Mutating a nanobody against a bacterial nucleotidyltransferase domain-containing protein

Our target is a bacterial nucleotidyltransferase domain-containing protein: MAADLKTISETIKNYANDVRHVMPVDKVILFGSYAKGTATEQSDIDICFFLQSFLGKRRVDILYELLELTHKYKGVYFEPTVFPTEEIERGNPFVQEILRTGIEL

Our starting binder is this nanobody, numbered sequentially along its chain: EVQLVESGGGLVQAGESLRLSCAASGSTSPIRSAGWYRQPPGKQREGVAAIGRLGRAYYAESVKGRFAISKANAKNTVYLQMNSLRPEDTAVYYCKVSGPRGSYWGQGTQVTVSS

The two are predicted to dock like this:
């Protein structure tokens, strides 16, 4: 139990750092069941990235890059999502829920 | 209240360089991350460069190798060095700075590149 949680926490932080190396991340929020403490071994790891800029890329292309970065992490299932940082101020209900219930990494 | 003041725009010929500056005033916190955007005539605003909290720079493909973003945290200032300018780089350039409570935008500075 404790070793599994420590290993998953390290894995989550490593993935977030991999993303920080390739795109301009302003904020990373872990949300969903892992943030609420209700995750099971079948649960996806829900993680939200807020980017300073998409640098001319479409959101779907950024999502593809985020997913490609997950491939080296065996045994866990990341479900990344991404928004421009401005979305924090726009009242998007999904984003506001992520910010309210999530854990910033 | 954070205010951003851009400077360094102007009219230049293709192949020349310009350096844009964006100074953040009224801030009590260092710049965490920043970016430069541009709005070409008749087009939507697009991101061209960003710099992260730890100083890593990122670029749109159209400017990679020609533009360089940097920041001086002691001065709360972000820079964009624009080399080998082309007519298609003509746009109003805006800086954006991320702070703890959200993002702040500058008013914009015009860059015009004639052939």

Every structure and binding outcome here is a computational prediction, and none comes from an assay.

Trial 1. We begin with G35L in CDR1 and R53T in CDR2. G35 only grazes target Q52, and R53 has no steady partner. Binding-wise, the variant is predicted to be impaired. It finds no reliable placement on the target. Leucine may be too bulky and oily beside Q52, but we cannot separate the two mutations. The starting design remains the current lead.

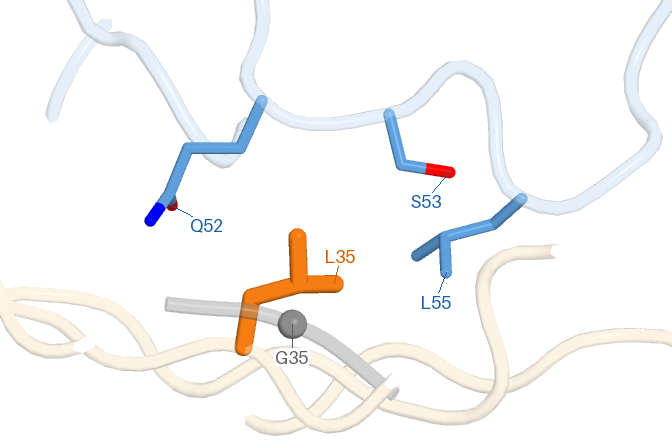
G35L near target Q52, S53 and L55, with the old side chain gray, the new one orange and target residues blue. Here and below, any dashes link polar atoms that lie close in one sampled model; some don't hold up in repeat predictions, and the text doesn't count them.

Trial 2. Next come S33N in CDR1 and Y58F in CDR2. S33 hydrogen-bonds to target D26 and Q52. Y58 bonds to the backbone of target R20 and M23 and rests on V22, M23 and P24. Incorporating both is expected to boost affinity greatly. N33 now lies against D26, and F58 covers target H21 through P24. Binder L54 settles onto target R20 and H21, while binder K96 stops packing on target E86 but keeps their salt bridge. Closer nonpolar packing may outweigh the lost hydrogen bonds, though neither mutation can claim the credit alone. This becomes the current lead.

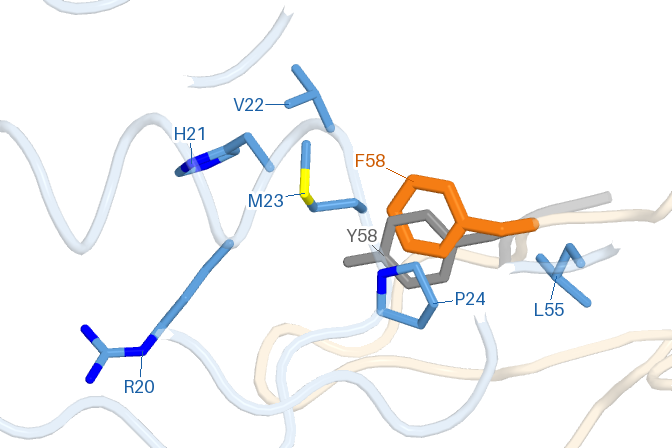
Y58F beside target R20 through P24 and L55.

Trial 3. Now take F58I with G102V. F58 covers target H21 through P24, while G102, in CDR3, makes no lasting contact. With these mutations, the binder's predicted hold on the target loosens sharply. No credible complex emerges. A branched isoleucine probably cannot replace a flat ring, although valine could also disturb CDR3.

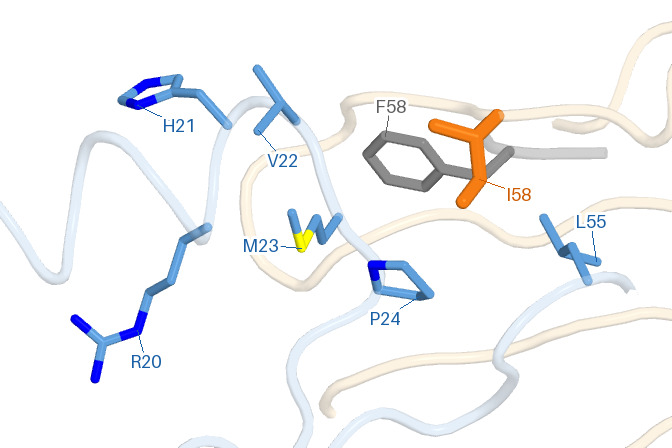
F58I beside target R20 through P24 and L55.

Trial 4. F58W enlarges the ring that lies on target H21 through P24. Binding-wise, the variant is computed to be severely impaired. Tryptophan still covers target V22 through P24 and bonds to the V22 backbone, but it loses H21. Binder L54 also leaves target R20 and H21. The bigger ring seems to shift CDR2, at a cost that one hydrogen bond does not repay.

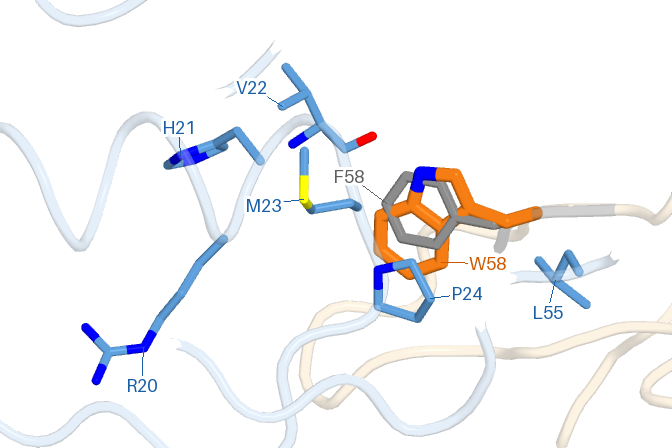
F58W beside target R20 through P24 and L55.

Trial 5. Here we pair L54N with K96Y. L54, in CDR2, leans on target R20 and H21. K96, in CDR3, packs and hydrogen-bonds with target Q52 and forms a salt bridge with E86. Incorporating the pair is predicted to reduce affinity. N54 has no stable contact. Y96 stays against Q52 and bonds to target D26, but the salt bridge is gone. Either the lost packing or the lost charge could be responsible.

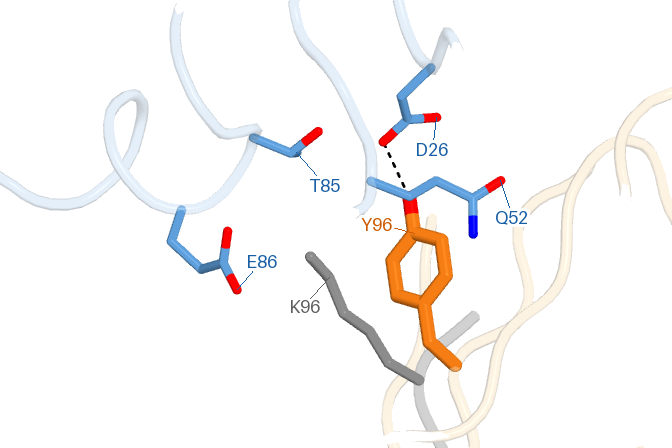
K96Y among target D26, Q52, T85 and E86.

Trial 6. F58L puts an aliphatic side chain where the ring meets target H21 through P24. With F58L, the modelled hold loosens drastically. The binder has no convincing position on the target. Leucine is hydrophobic too, so this patch apparently needs the breadth and flatness of phenylalanine.

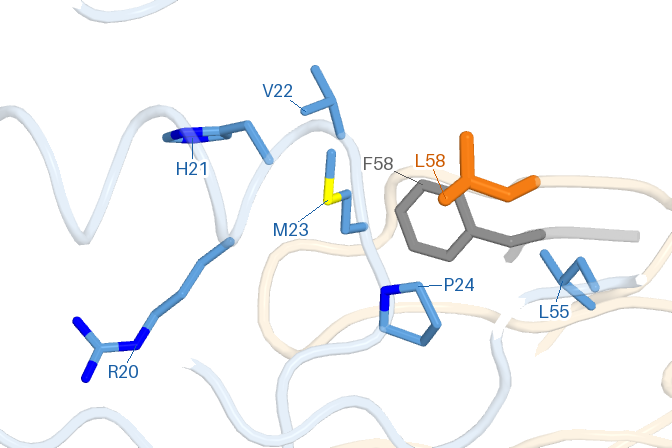
F58L beside target R20 through P24 and L55.

Trial 7. We combine G52Y and F58Y, both in CDR2. Binder G52 has no steady contact, and F58 sits on target H21 through P24. Binding-wise, this variant is predicted to be badly impaired. Its placement is unresolved. The starting design does dock with tyrosine at 58, so we might suspect crowding at 52, but restoring the hydroxyl could contribute as well.

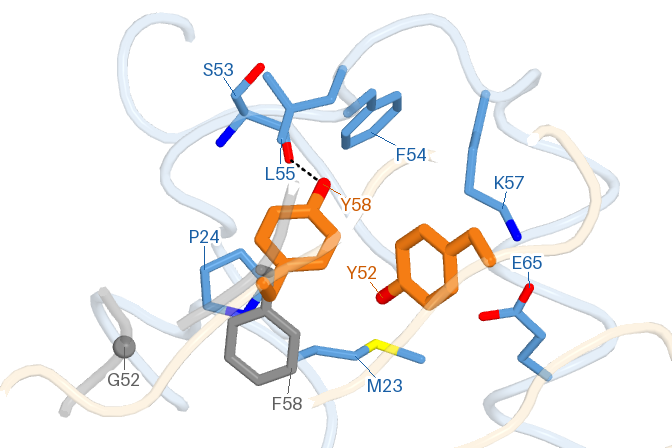
F58Y and G52Y, shown with target M23, P24, S53, F54, L55, K57 and E65.

Trial 8. G35Y adds a large ring where glycine just brushes target Q52. Incorporating it is expected to reduce affinity steeply. We get no dependable complex. Since this mutation stands alone, we can infer that the space beside Q52 is too tight for tyrosine.

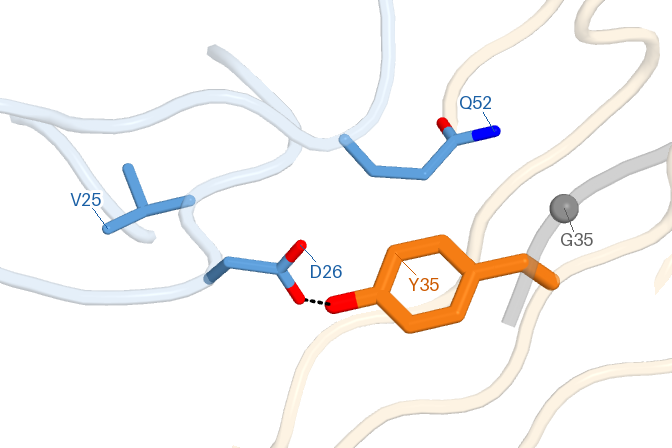
G35Y near target V25, D26 and Q52.

Trial 9. G52I gives a branched side chain to a CDR2 position with no regular target partner. With G52I, the predicted hold becomes far looser. The binder fails to settle in a trustworthy orientation. Glycine may matter here because it takes up so little room, or because it lets the loop bend in ways that isoleucine resists.

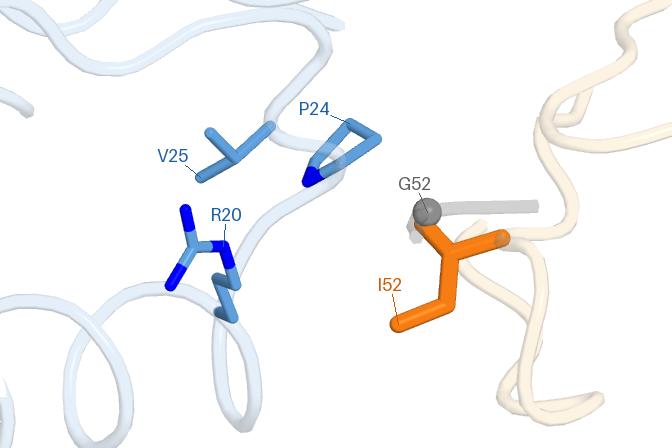
G52I near target R20, P24 and V25.

Trial 10. We return to F58I, this time alone, replacing the ring over target H21 through P24. Binding-wise, the variant is modelled as severely impaired. Again there is no reliable docking, so F58I can account for trial 3 without G102V. Like leucine, isoleucine presumably offers too little flat surface.

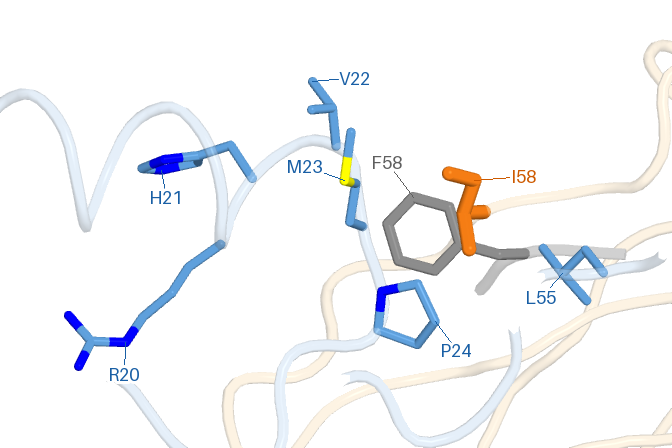
F58I by itself, beside target R20 through P24 and L55.

Trial 11. K96L removes the amine from a residue that bonds to target Q52 and pairs with E86. Incorporating K96L is predicted to cut affinity sharply. Leucine still touches Q52 and bonds to it through its own backbone, but has no contact with E86. The loss suggests that lysine's charge and reach matter in this polar corner.

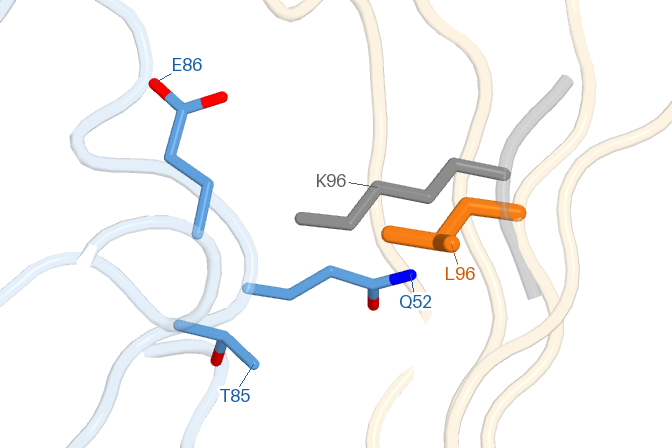
K96L among target Q52, T85 and E86.

Trial 12. G52L tries leucine in place of the CDR2 glycine that has no steady contact. With G52L, the computed hold loosens markedly. Leucine does reach target P24, and binder K96 adds a backbone bond to target Q52. But notice that binder L54 comes away from target R20 and H21. As in trial 4, a new contact appears to come at the price of displacing the loop.

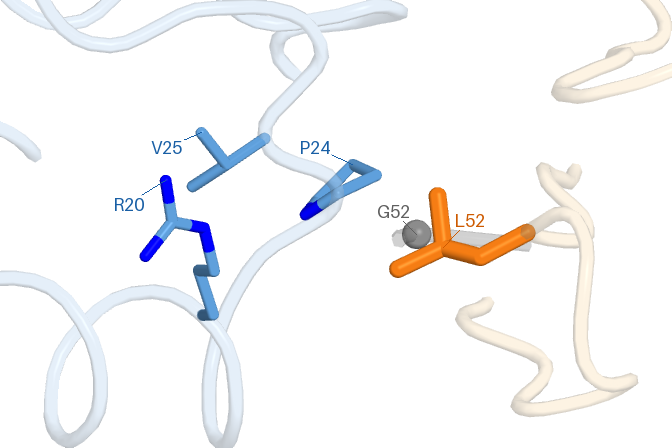
G52L near target R20, P24 and V25.

Trial 13. K96W places tryptophan where lysine engages target Q52 and E86. Binding-wise, the variant is expected to be heavily impaired. It yields no believable complex. Tryptophan cannot form the salt bridge and may crowd Q52, which fits the predicted losses with the other uncharged replacements.

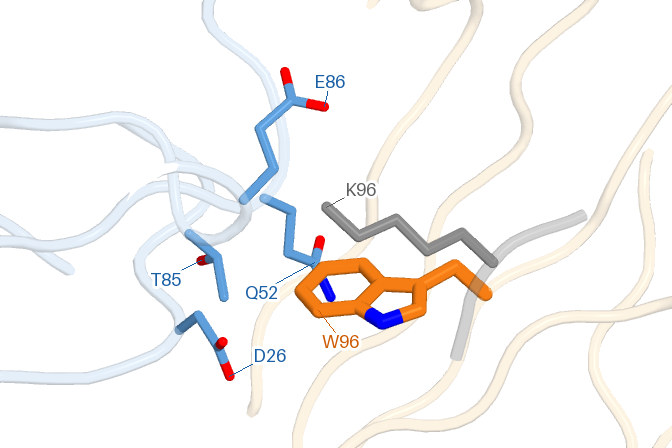
K96W among target D26, Q52, T85 and E86.

Trial 14. Now we make G35N and Y59F. G35 skims target Q52, and Y59, in CDR2, skims target L55. Incorporating both is predicted to leave affinity about the same. N35 hydrogen-bonds to Q52, F59 still hardly meets L55, and binder R56 loses its bond to the backbone of target H21. Gain and loss may cancel. Position 35 seems to tolerate a modest polar side chain that can partner Q52. We keep the current lead.

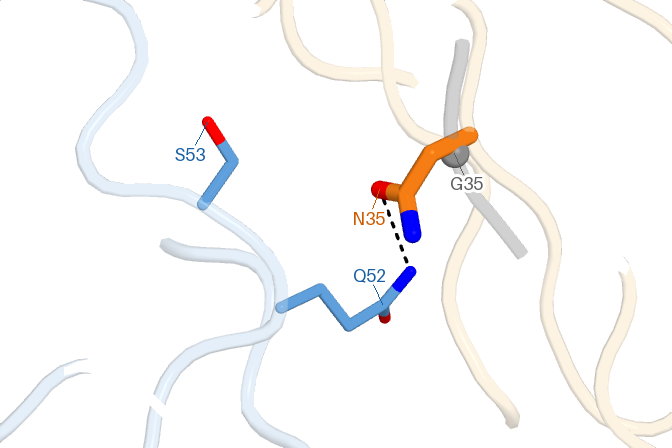
G35N near target Q52 and S53.

Trial 15. This trial joins F58L to S103F. F58 lies across target H21 through P24, and S103, in CDR3, has no persistent contact. With the pair, the predicted hold loosens greatly. No dependable arrangement appears. F58L does the same alone, so all we learn about S103F is that it offers no rescue.

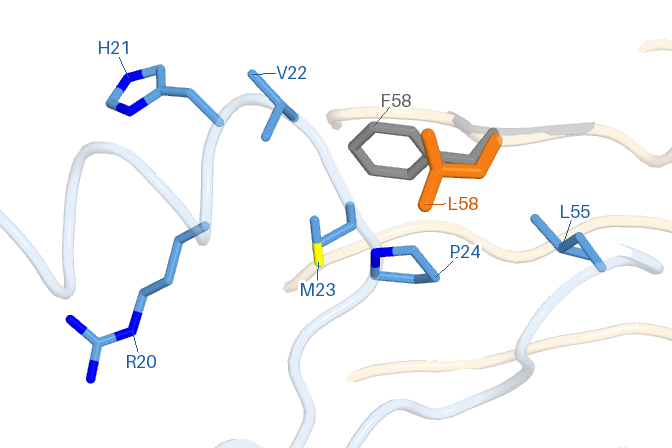
F58L, with the variant overlaid on the earlier design's pose, beside target R20 through P24 and L55.

Trial 16. R56N shortens a CDR2 residue that rests on target H21 and hydrogen-bonds to its backbone. Binding-wise, the variant is predicted to be greatly improved. Asparagine bonds to the backbone of target R20 instead. A short, neutral amide plausibly suits this helix end because it has less flexibility to give up and brings no positive charge toward R20. We carry R56N forward, with S33N and Y58F, as the current lead.

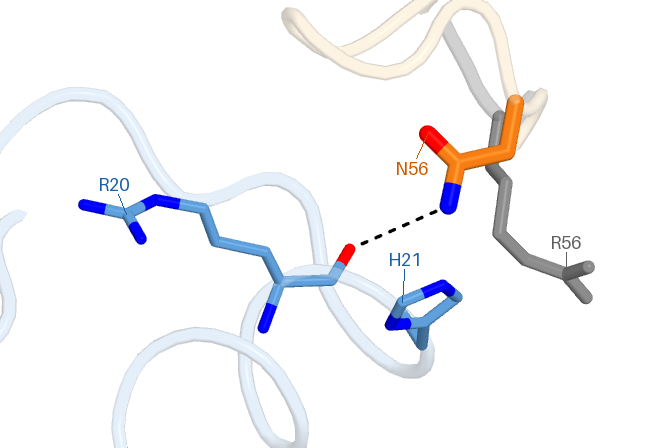
R56N beside target R20 and H21.

Trial 17. Y59G strips the side chain from a CDR2 residue that scarcely touches target L55. Incorporating Y59G is expected to reduce affinity drastically. The faint L55 contact persists, and binder N56 gains a bond to the backbone of target H21, but binder I51 loses its backbone bond to target Q52. The ring probably supports the nanobody's own structure, a job that phenylalanine could also do in trial 14.

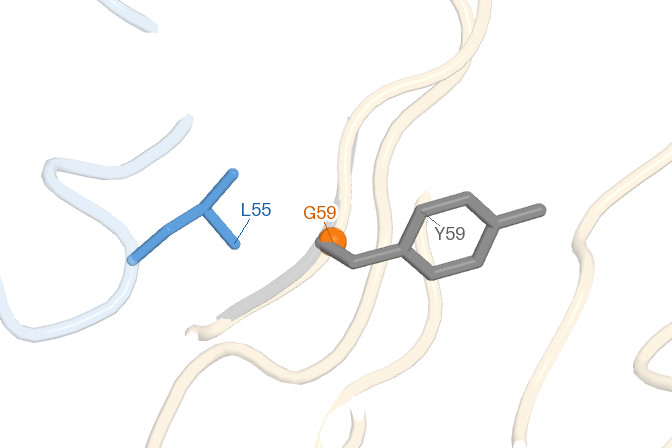
Y59G near target L55.

Trial 18. N33H and A34Y change neighbors in CDR1. N33 bonds to target D26 and packs against Q52, while the A34 backbone bonds to Q52. With both, the modelled hold loosens sharply. Yet H33 bonds to the side chain and backbone of D26 and packs on D26 and Q52, and Y34 keeps the backbone bond. These contacts do not explain the loss. Added bulk might strain the nanobody, but we cannot say which mutation is responsible.

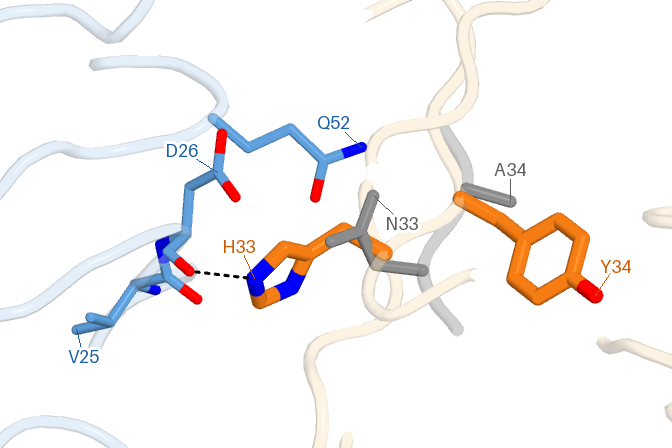
N33H and A34Y near target V25, D26 and Q52.

Trial 19. I51F alters a CDR2 residue whose backbone hydrogen-bonds to target Q52. Binding-wise, the variant is predicted to be strongly impaired. F51 is left only brushing Q52, and binder A34 loses its backbone bond to Q52 too. The larger ring likely repacks the nanobody's interior and moves both backbones out of position.

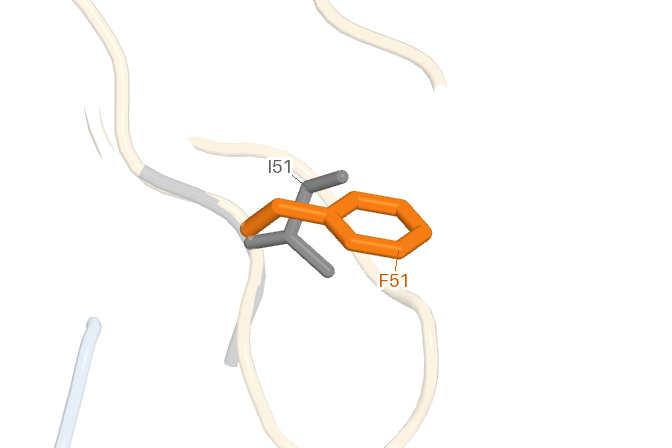
I51F, with no target residue near enough to be drawn.

The best design, then, comes from trial 16. It carries S33N, R56N and Y58F, has a confidently modelled interface, and is predicted to bind far better than the starting design.

Here is its sequence: EVQLVESGGGLVQAGESLRLSCAASGSTSPIRNAGWYRQPPGKQREGVAAIGRLGNAFYAESVKGRFAISKANAKNTVYLQMNSLRPEDTAVYYCKVSGPRGSYWGQGTQVTVSS

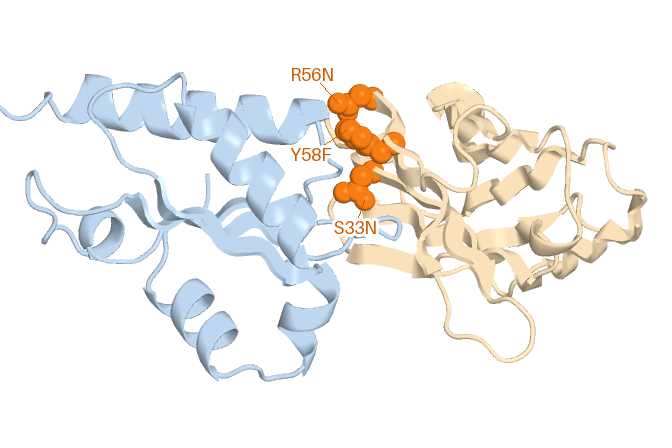
The whole final complex, with the target pale blue, the binder pale orange and the side chains that differ from the start as orange spheres.

So what does this target want? Along target R20 through P24, the predictions favor phenylalanine at binder position 58, where smaller aliphatic side chains and the larger tryptophan all fare badly. Around it, they favor a short, neutral hydrogen-bond donor at 56 and a hydrophobic L54 against target R20 and H21, with binder A50 resting on target P24.

At target D26 and Q52, they favor polar partners. Binder N33 bonds to D26, the backbones of binder A34 and I51 bond to Q52, and framework Y37 bonds to the Q52 backbone. Lysine is also favored at binder 96, although its salt bridge to target E86 is seen in earlier leads and is not among the final design's main contacts.

Finally, the predictions favor keeping glycine at binder 52, isoleucine at 51 and a ring at 59, and avoiding bulky hydrophobic residues at 35. These positions have little side-chain contact with the target, but they appear to keep the contacting residues in place.